Interviewer: The target is the HTH-type transcriptional activator hxlR, from Bacteroidota.

Target sequence: MNFNTNSDNETVSCTENFLFLANNCYAEHALKMINGKWKISLIKIIANECPKRFGVLKRELDNLAQGTLTTILKELEIDGLILRIAYAEIPPRVEYKLTEKGIAFLPIIKSMEDWWLAFPENN

Starting minibinder sequence: MPISPDELDDILDFVEDESGEDSEYAKMLIAYLEKALERAEEETKEKIKQIISKLKEILEELNQ

A model of the two together, with the target as the first chain:
Amino acid sequence: MNFNTNSDNETVSCTENFLFLANNCYAEHALKMINGKWKISLIKIIANECPKRFGVLKRELDNLAQGTLTTILKELEIDGLILRIAYAEIPPRVEYKLTEKGIAFLPIIKSMEDWWLAFPENN
Amino acid sequence: MPISPDELDDILDFVEDESGEDSEYAKMLIAYLEKALERAEEETKEKIKQIISKLKEILEELNQ
Repeated sequence: MNFNTNSDNETVSCTENFLFLANNCYAEHALKMINGKWKISLIKIIANECPKRFGVLKRELDNLAQGTLTTILKELEIDGLILRIAYAEIPPRVEYKLTEKGIAFLPIIKSMEDWWLAFPENN
Repeated sequence: MPISPDELDDILDFVEDESGEDSEYAKMLIAYLEKALERAEEETKEKIKQIISKLKEILEELNQ
């Protein structure tokens, strides 16, 4: 938004700093990518101690069903938010870590949490 | 040391998502699990047996 006196009379947004193009869906696509109860929780858990092993993730999510966790981790992997690293040692080890894209999402999560805490009325 | 539930979940995740392309690896993992079965607590034994059964199925498919 420009504050000089020569350009101020066309359209003014309700905010000083933000103009959005209503004809794109970038934020909507991002929300769809992380929707559901478990995806944000998984990203936060992996961020706190990286890399994370499958069994630890399952336990930290109150022993979520094996198939459910596998499905969610696969979706996050396909979307490029996490990386699965399998080691064929005996016994095998499977680790999960955030990708660069996953790490870049963390400030967005933090902003959502800050917003939630800043406006507790009606929560 | 007895195998932990977390380690069993790791093994199951590995086996379910990997194709099982290496019959030597599968045989070694079966041998490891059979030894672990001897020392496992009763509630853990059933899960170990389940994983062994799955690995034996994979070996059977690889031999065909």

Every structure and every change in binding here is computed, not measured.

In the starting binder, E18 forms a salt bridge with target R84, and Y32 rests on target I90 and P91. Does E18P/Y32R damage binding?

Designer: It does; predicted binding suffers badly, and no reliable pose emerges. Proline gives up a charge pair and arginine puts a charge against a nonpolar loop, so either could be responsible. The start remains the current lead.

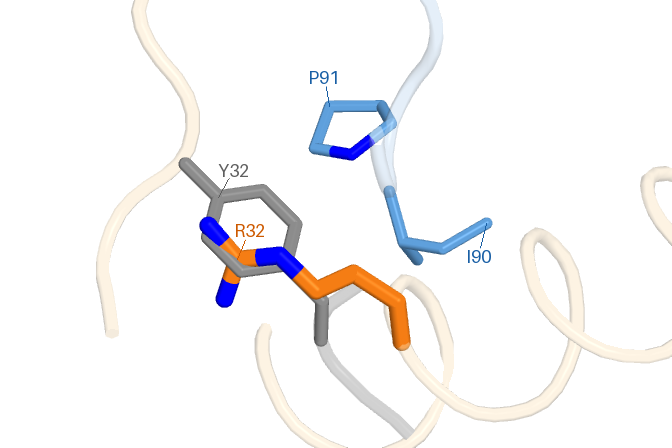
Y32R beside target I90 and P91, with the old side chain gray, the new one orange and target residues blue. Only one of the repeated predictions is pictured each time, with dashes for its possible hydrogen bonds; the text counts only contacts that most of the models share.

Interviewer: Binder D10 pairs with target R53 and hydrogen-bonds to the backbone of F54 and G55. L12 touches target Q66, F14 covers A86, A88, P92 and V94, and D17 pairs with K74 and R84. What happens to affinity with D10Y/L12Y/F14Y/D17E?

Designer: Predicted affinity falls. Y10 lies on target F54, P92 and V94, Y12 finds no steady partner, Y14 keeps only P92 and V94, and E17 merely grazes its partners. Binder D6 also trades target R59 for K58. Lost charge pairs may outweigh the new packing.

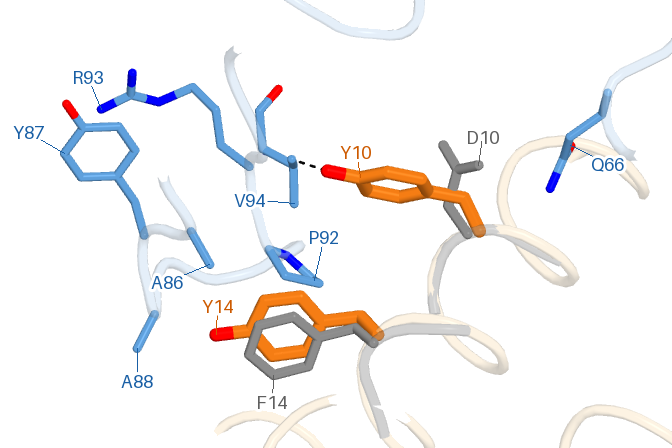
D10Y and F14Y near target A86, A88, P92 and V94, with the old binder laid onto the new pose.

Interviewer: Binder D9 sits against target F54 and forms a salt bridge with K58, while M28 touches target I90. Is binding preserved in D9Q/M28I?

Designer: No, it's predicted to be reduced. I28 still touches target I90, and Q9 packs against F54, G55 and K58. Neutral glutamine cannot make the salt bridge, which is the likelier cost, though neither replacement appears alone.

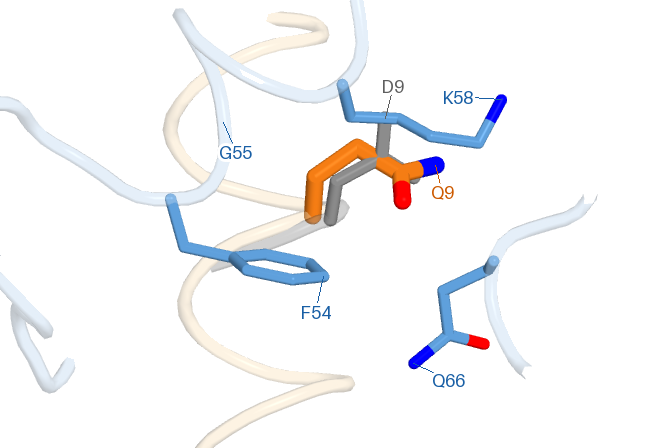
D9Q with target F54, G55 and K58.

Interviewer: Binder Y25 lies along target A88, E89 and I90, hydrogen-bonding to the E89 backbone. Does D9G/Y25K, which also alters the partner of target K58, harm binding?

Designer: It does; modelled binding is far worse, with no dependable pose. Glycine removes the acid and tends to loosen a helix, while lysine probably cannot cover the target loop as a ring does.

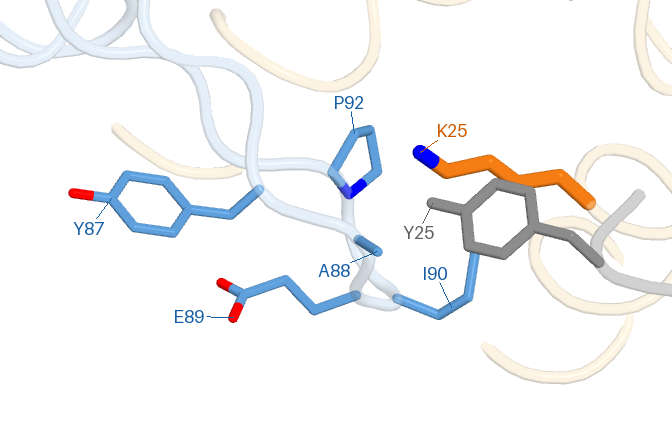
Y25K with target A88, E89 and I90.

Interviewer: Binder D6 touches target G55 and pairs with R59. What does D6E/D9S/L12M/Y25Q do to affinity, given that it also alters the contacts with target K58, Q66 and the E89 loop?

Designer: Computed affinity falls steeply, and the binder's placement is uncertain. E6 and M12 are conservative replacements, so I suspect the renewed loss of the acid at 9 and the ring at 25.

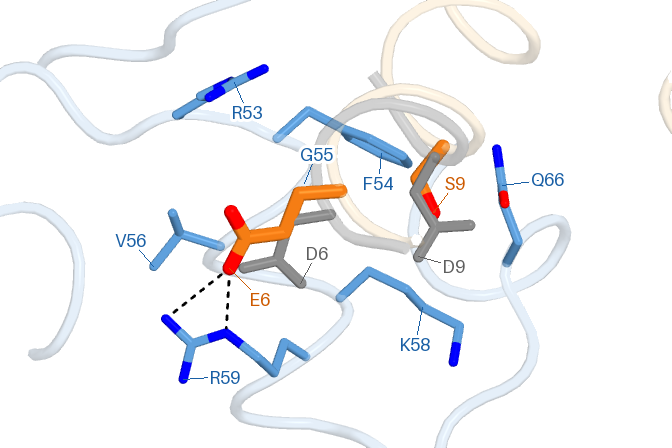
D9S and D6E with target G55, K58 and R59.

Interviewer: Binder D13 touches target F54, pairs with R84 and hydrogen-bonds to Y96. S19 has no steady contact. Is binding preserved in D13V/S19D?

Designer: Preserved and improved, the prediction says, and this becomes the current lead. V13 packs against target F54, Q66 and V94, while D19 pairs with R84 and touches A86. Binder D10 gains target R93 and the V94 backbone, though D17 lets go of K74. The replacements may be complementary: valine suits a largely nonpolar patch, and the acid reaches R84 from a loop instead.

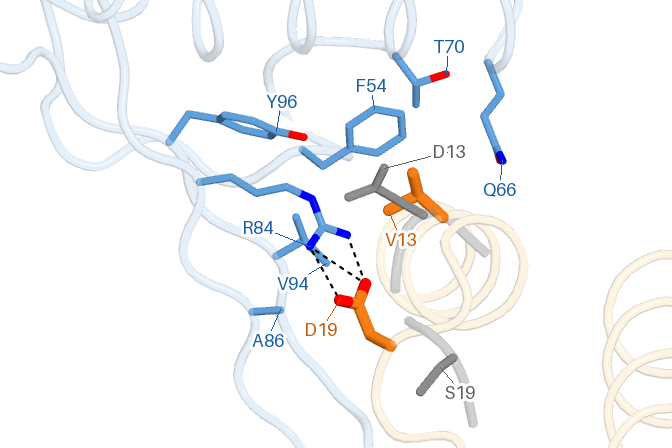
D13V and S19D with target F54, Q66, R84, A86 and V94.

Interviewer: In this lead, binder D6 touches target G55 and V56 and pairs with R59, E7 grazes R53, D9 pairs with K58, and F14 covers the patch around P92. Does D6V/E7Y/D9E/F14W hurt binding?

Designer: It does; predicted binding suffers heavily. Y7 reaches target R53 and P91, and W14 adds Y87, but V6 and E9 pack without salt bridges. The extra aromatic surface apparently cannot make up for those.

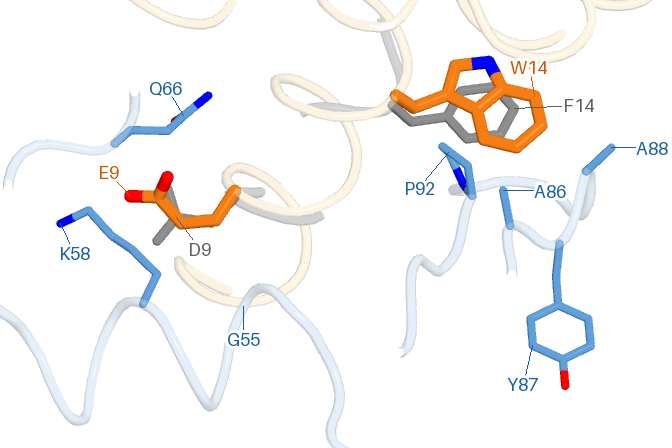
F14W and D9E with target K58, A86, Y87, A88 and P92.

Interviewer: Binder D10 holds target R53 and the G55 and V94 backbone, while F14, Y25 and Y32 line the stretch around I90. How does affinity respond to D10N/F14L/Y25F/Y32E?

Designer: It falls sharply in the model, leaving no trustworthy pose. Position 10 loses its charge, 14 and 32 their rings, and 25 its hydroxyl, so the blame cannot be divided.

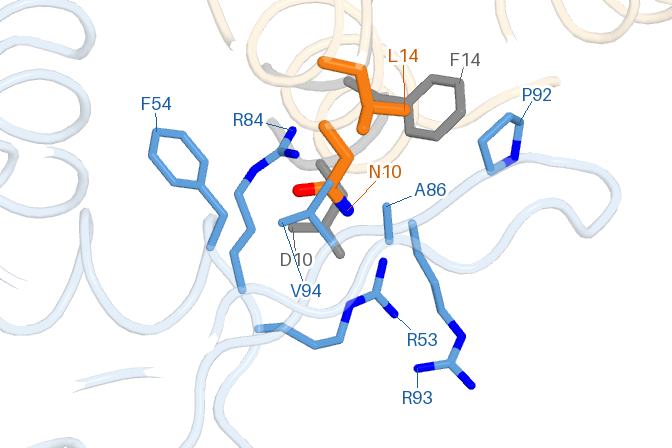
D10N and F14L with target R53, A86, P92 and V94.

Interviewer: Is binding preserved in D10F/L12Y, which replaces the binder's partners for target R53 and Q66?

Designer: No, it's predicted to be greatly reduced. F10 packs on target F54, P92, R93 and V94, but its side chain offers neither charge nor hydrogen bonds. Y12 has no steady contact, and binder D6 leaves target G55, V56 and R59. The helix seems to shift to accommodate the rings.

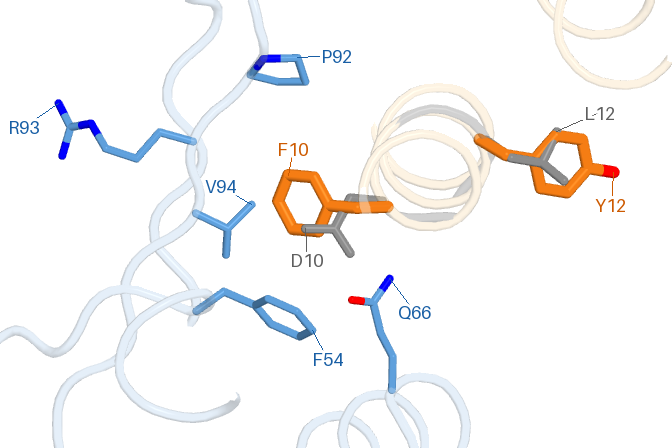
D10F and L12Y with target F54, Q66, P92 and V94, the old binder laid onto the new pose.

Interviewer: Binder M1 makes no steady contact, I11 rests on target P91 and P92, and D17 pairs with R84. Does M1N/I11F/D17E damage binding?

Designer: It doesn't; predicted binding improves, making this the current lead. N1 stays free, F11 covers the same prolines, and E17 pairs with target K74 while touching R84. Binder F14 also gains target Y87. Rings stack well on proline and glutamate reaches farther than aspartate, so either may help, although E17 made only faint contact in an earlier design.

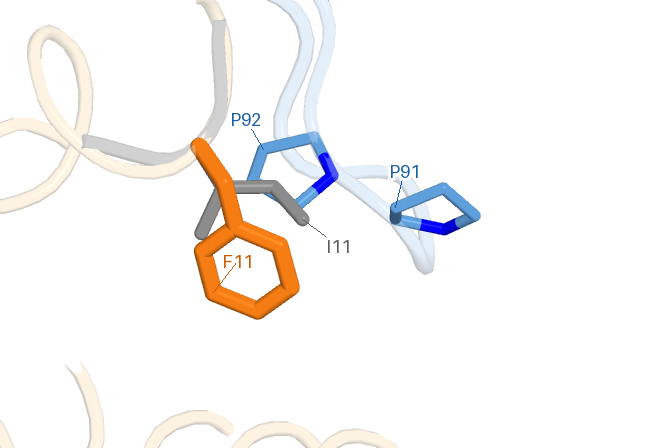
I11F with target P91 and P92.

Interviewer: What happens to affinity with D9N/D10E/F11D/F14Y, where the old residues meet target K58, R53, the proline pair and the A86 patch, respectively?

Designer: Modelled affinity plunges, and no convincing pose remains. An acid against prolines and the lost charge at 9 are plausible causes, and the longer E10 may fit the target backbone poorly.

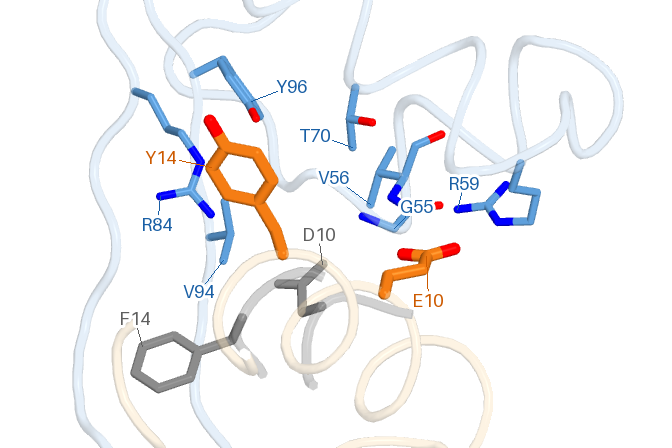
F14Y and D10E near target G55, R84 and V94, with the variant laid onto the earlier design's pose.

Interviewer: Binder E7 grazes target R53, D10 pairs with it, L12 touches Q66, and E16 hydrogen-bonds to Q66. Does binding survive E7D/D10N/L12Y/E16Q?

Designer: It's predicted to be much reduced. D7 touches target P91, Y12 keeps Q66, and Q16 only brushes T70. N10 retains the V94 backbone bond but loses R53 and G55, and binder D6 loses packing nearby. This suggests that aspartate's shape without its charge is not enough.

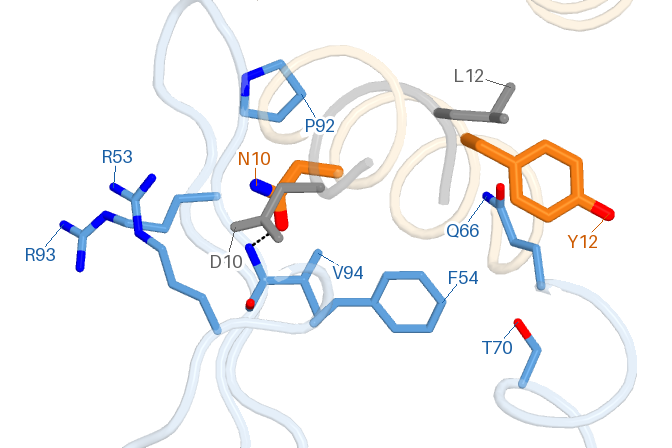
D10N and L12Y with target R53, Q66 and V94.

Interviewer: Binder D10 and E17 pair with target R53 and K74, F11 covers the prolines, and Y25 meets A88 and E89. Does D10M/F11I/E17F/Y25R impair binding?

Designer: It does; computed binding suffers severely, without a reliable pose. Isoleucine served at 11 in earlier leads, so the missing acids and tyrosine are likelier causes.

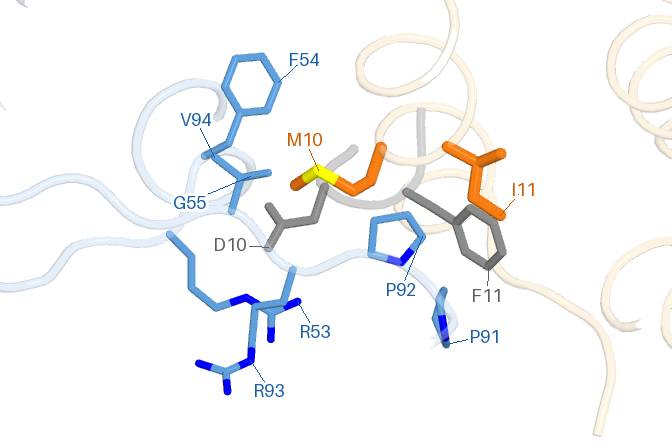
D10M and F11I with target R53, G55, P91 and P92.

Interviewer: What happens to affinity when D10Y/D19Q replaces the binder's salt-bridge partners for target R53 and R84?

Designer: Predicted affinity falls a long way, and the pose is unresolved. Neither new residue is charged, so both arginines presumably lose those bridges.

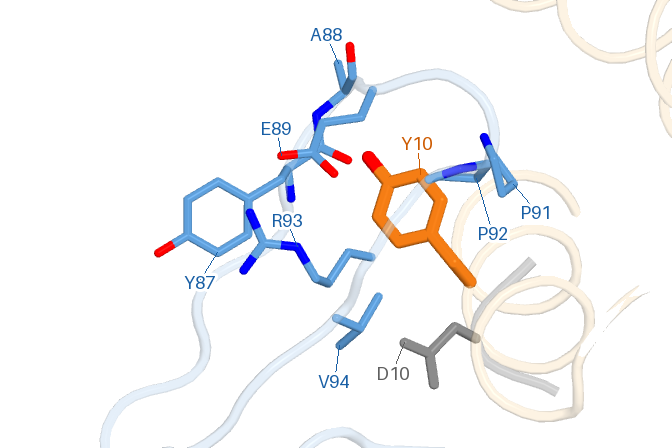
D10Y near target P92, R93 and V94, with the variant laid onto the earlier design's pose.

Interviewer: Binder P5, E18 and A31 have no steady target contact in this lead, and K47 sits near the like-charged target K58. Is binding preserved in P5K/E18H/A31S/K47L?

Designer: Preserved and improved in the model, so this is now the current lead. H18, S31 and L47 make no steady contact, while binder I3 gains target P91 and D10 packs against R53. Removing K47 might ease repulsion, but K5 now sits near K58 itself, so the contacts don't clearly explain the gain.

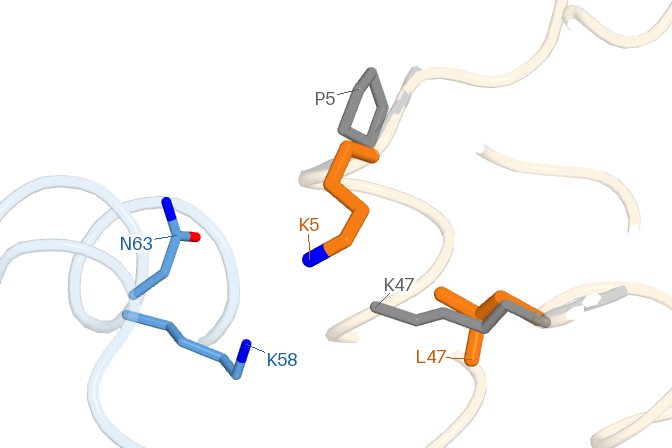
P5K and K47L with target K58 and N63.

Interviewer: Binder D6 lies on target G55 and V56 and pairs with R59, and F11 covers P91 and P92. Does D6E/F11A damage binding?

Designer: It doesn't; predicted binding is stable, and the lead stays unchanged. E6 keeps the same contacts. A11 touches only target P92, but binder E7, Y25 and L29 pick up P91, I90 and P92, perhaps compensating. The ring at 11 looks dispensable here.

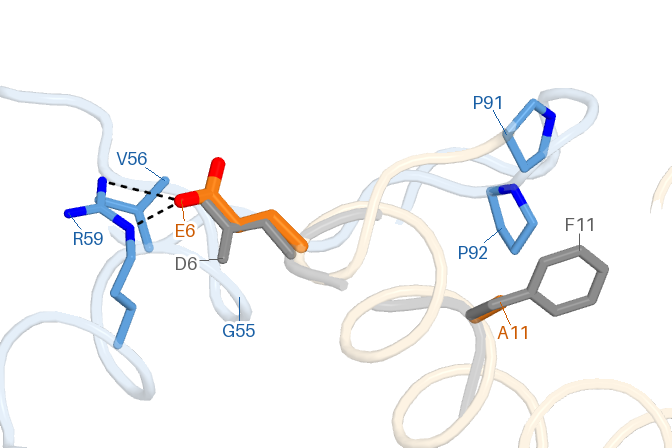
D6E and F11A with target R59, P91 and P92.

Interviewer: Binder L29 touches target I90, and Y32 touches I90 and P91. What does L29D/Y32Q do to affinity?

Designer: Expected affinity drops steeply. Neither new residue holds a steady contact, and binder I3 and F14 lose target P91 and Y87. Polar side chains probably make a poor cover for this nonpolar loop.

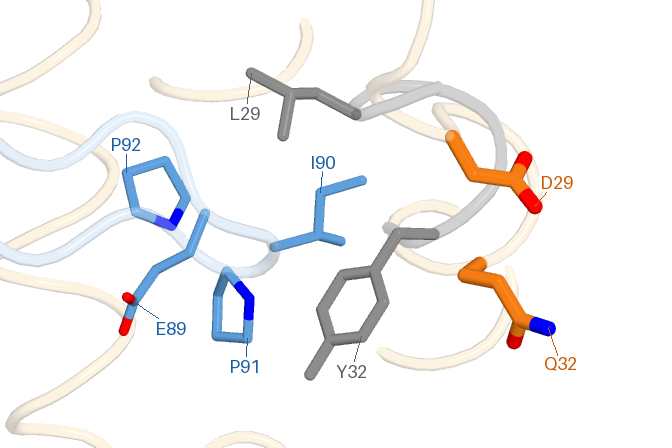
L29D and Y32Q with target I90 and P91.

Interviewer: Binder D9 pairs with target K58, while L12 and E16 both meet Q66. Is binding preserved in D9W/L12I/E16A?

Designer: No, it's predicted to be far weaker, with no credible pose. Tryptophan swaps an acid for bulk and alanine cannot make the side-chain hydrogen bond, so both may contribute.

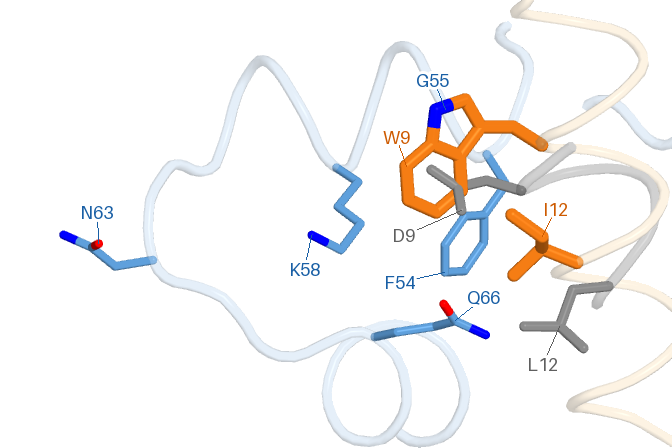
D9W and L12I with target F54, K58 and Q66.

Interviewer: Which design comes out best overall?

Designer: The one that accumulates D13V/S19D, M1N/I11F/D17E and P5K/E18H/A31S/K47L. Its predicted binding is far better than the start's, and its interface is modelled with confidence.

Final sequence: NPISKDELDDFLVFVEEHDGEDSEYAKMLISYLEKALERAEEETKELIKQIISKLKEILEELNQ

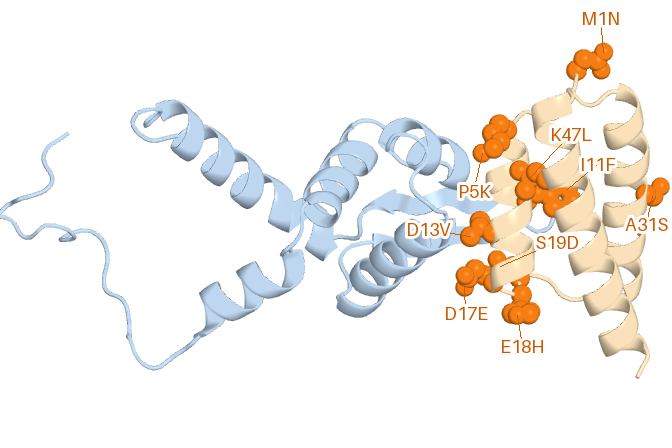
The final complex, with the target pale blue, the binder pale orange and side chains that differ from the start as orange spheres.

Interviewer: What does this target want from a binder?

Designer: The predictions favor acids facing its basic residues: aspartate or glutamate at binder position 6 for target R59, D9 for K58, D10 for R53 and the nearby backbone, E17 for K74 and D19 for R84. They also favor nonpolar packing, with binder V13 on target F54 and V94, F14 across A86, A88, P92 and V94, and Y25, M28, L29 and Y32 around the A88 to P91 loop. Binder L12 and E16 attend to target Q66, and position 11 accepts isoleucine, phenylalanine or alanine.

They disfavor trading the aspartates at 9 and 10 even for close relatives, enlarging 12 or 14, and putting charged or small polar side chains at 25, 29 or 32. Every design changes several residues at once, so these preferences are inferred from recurring patterns.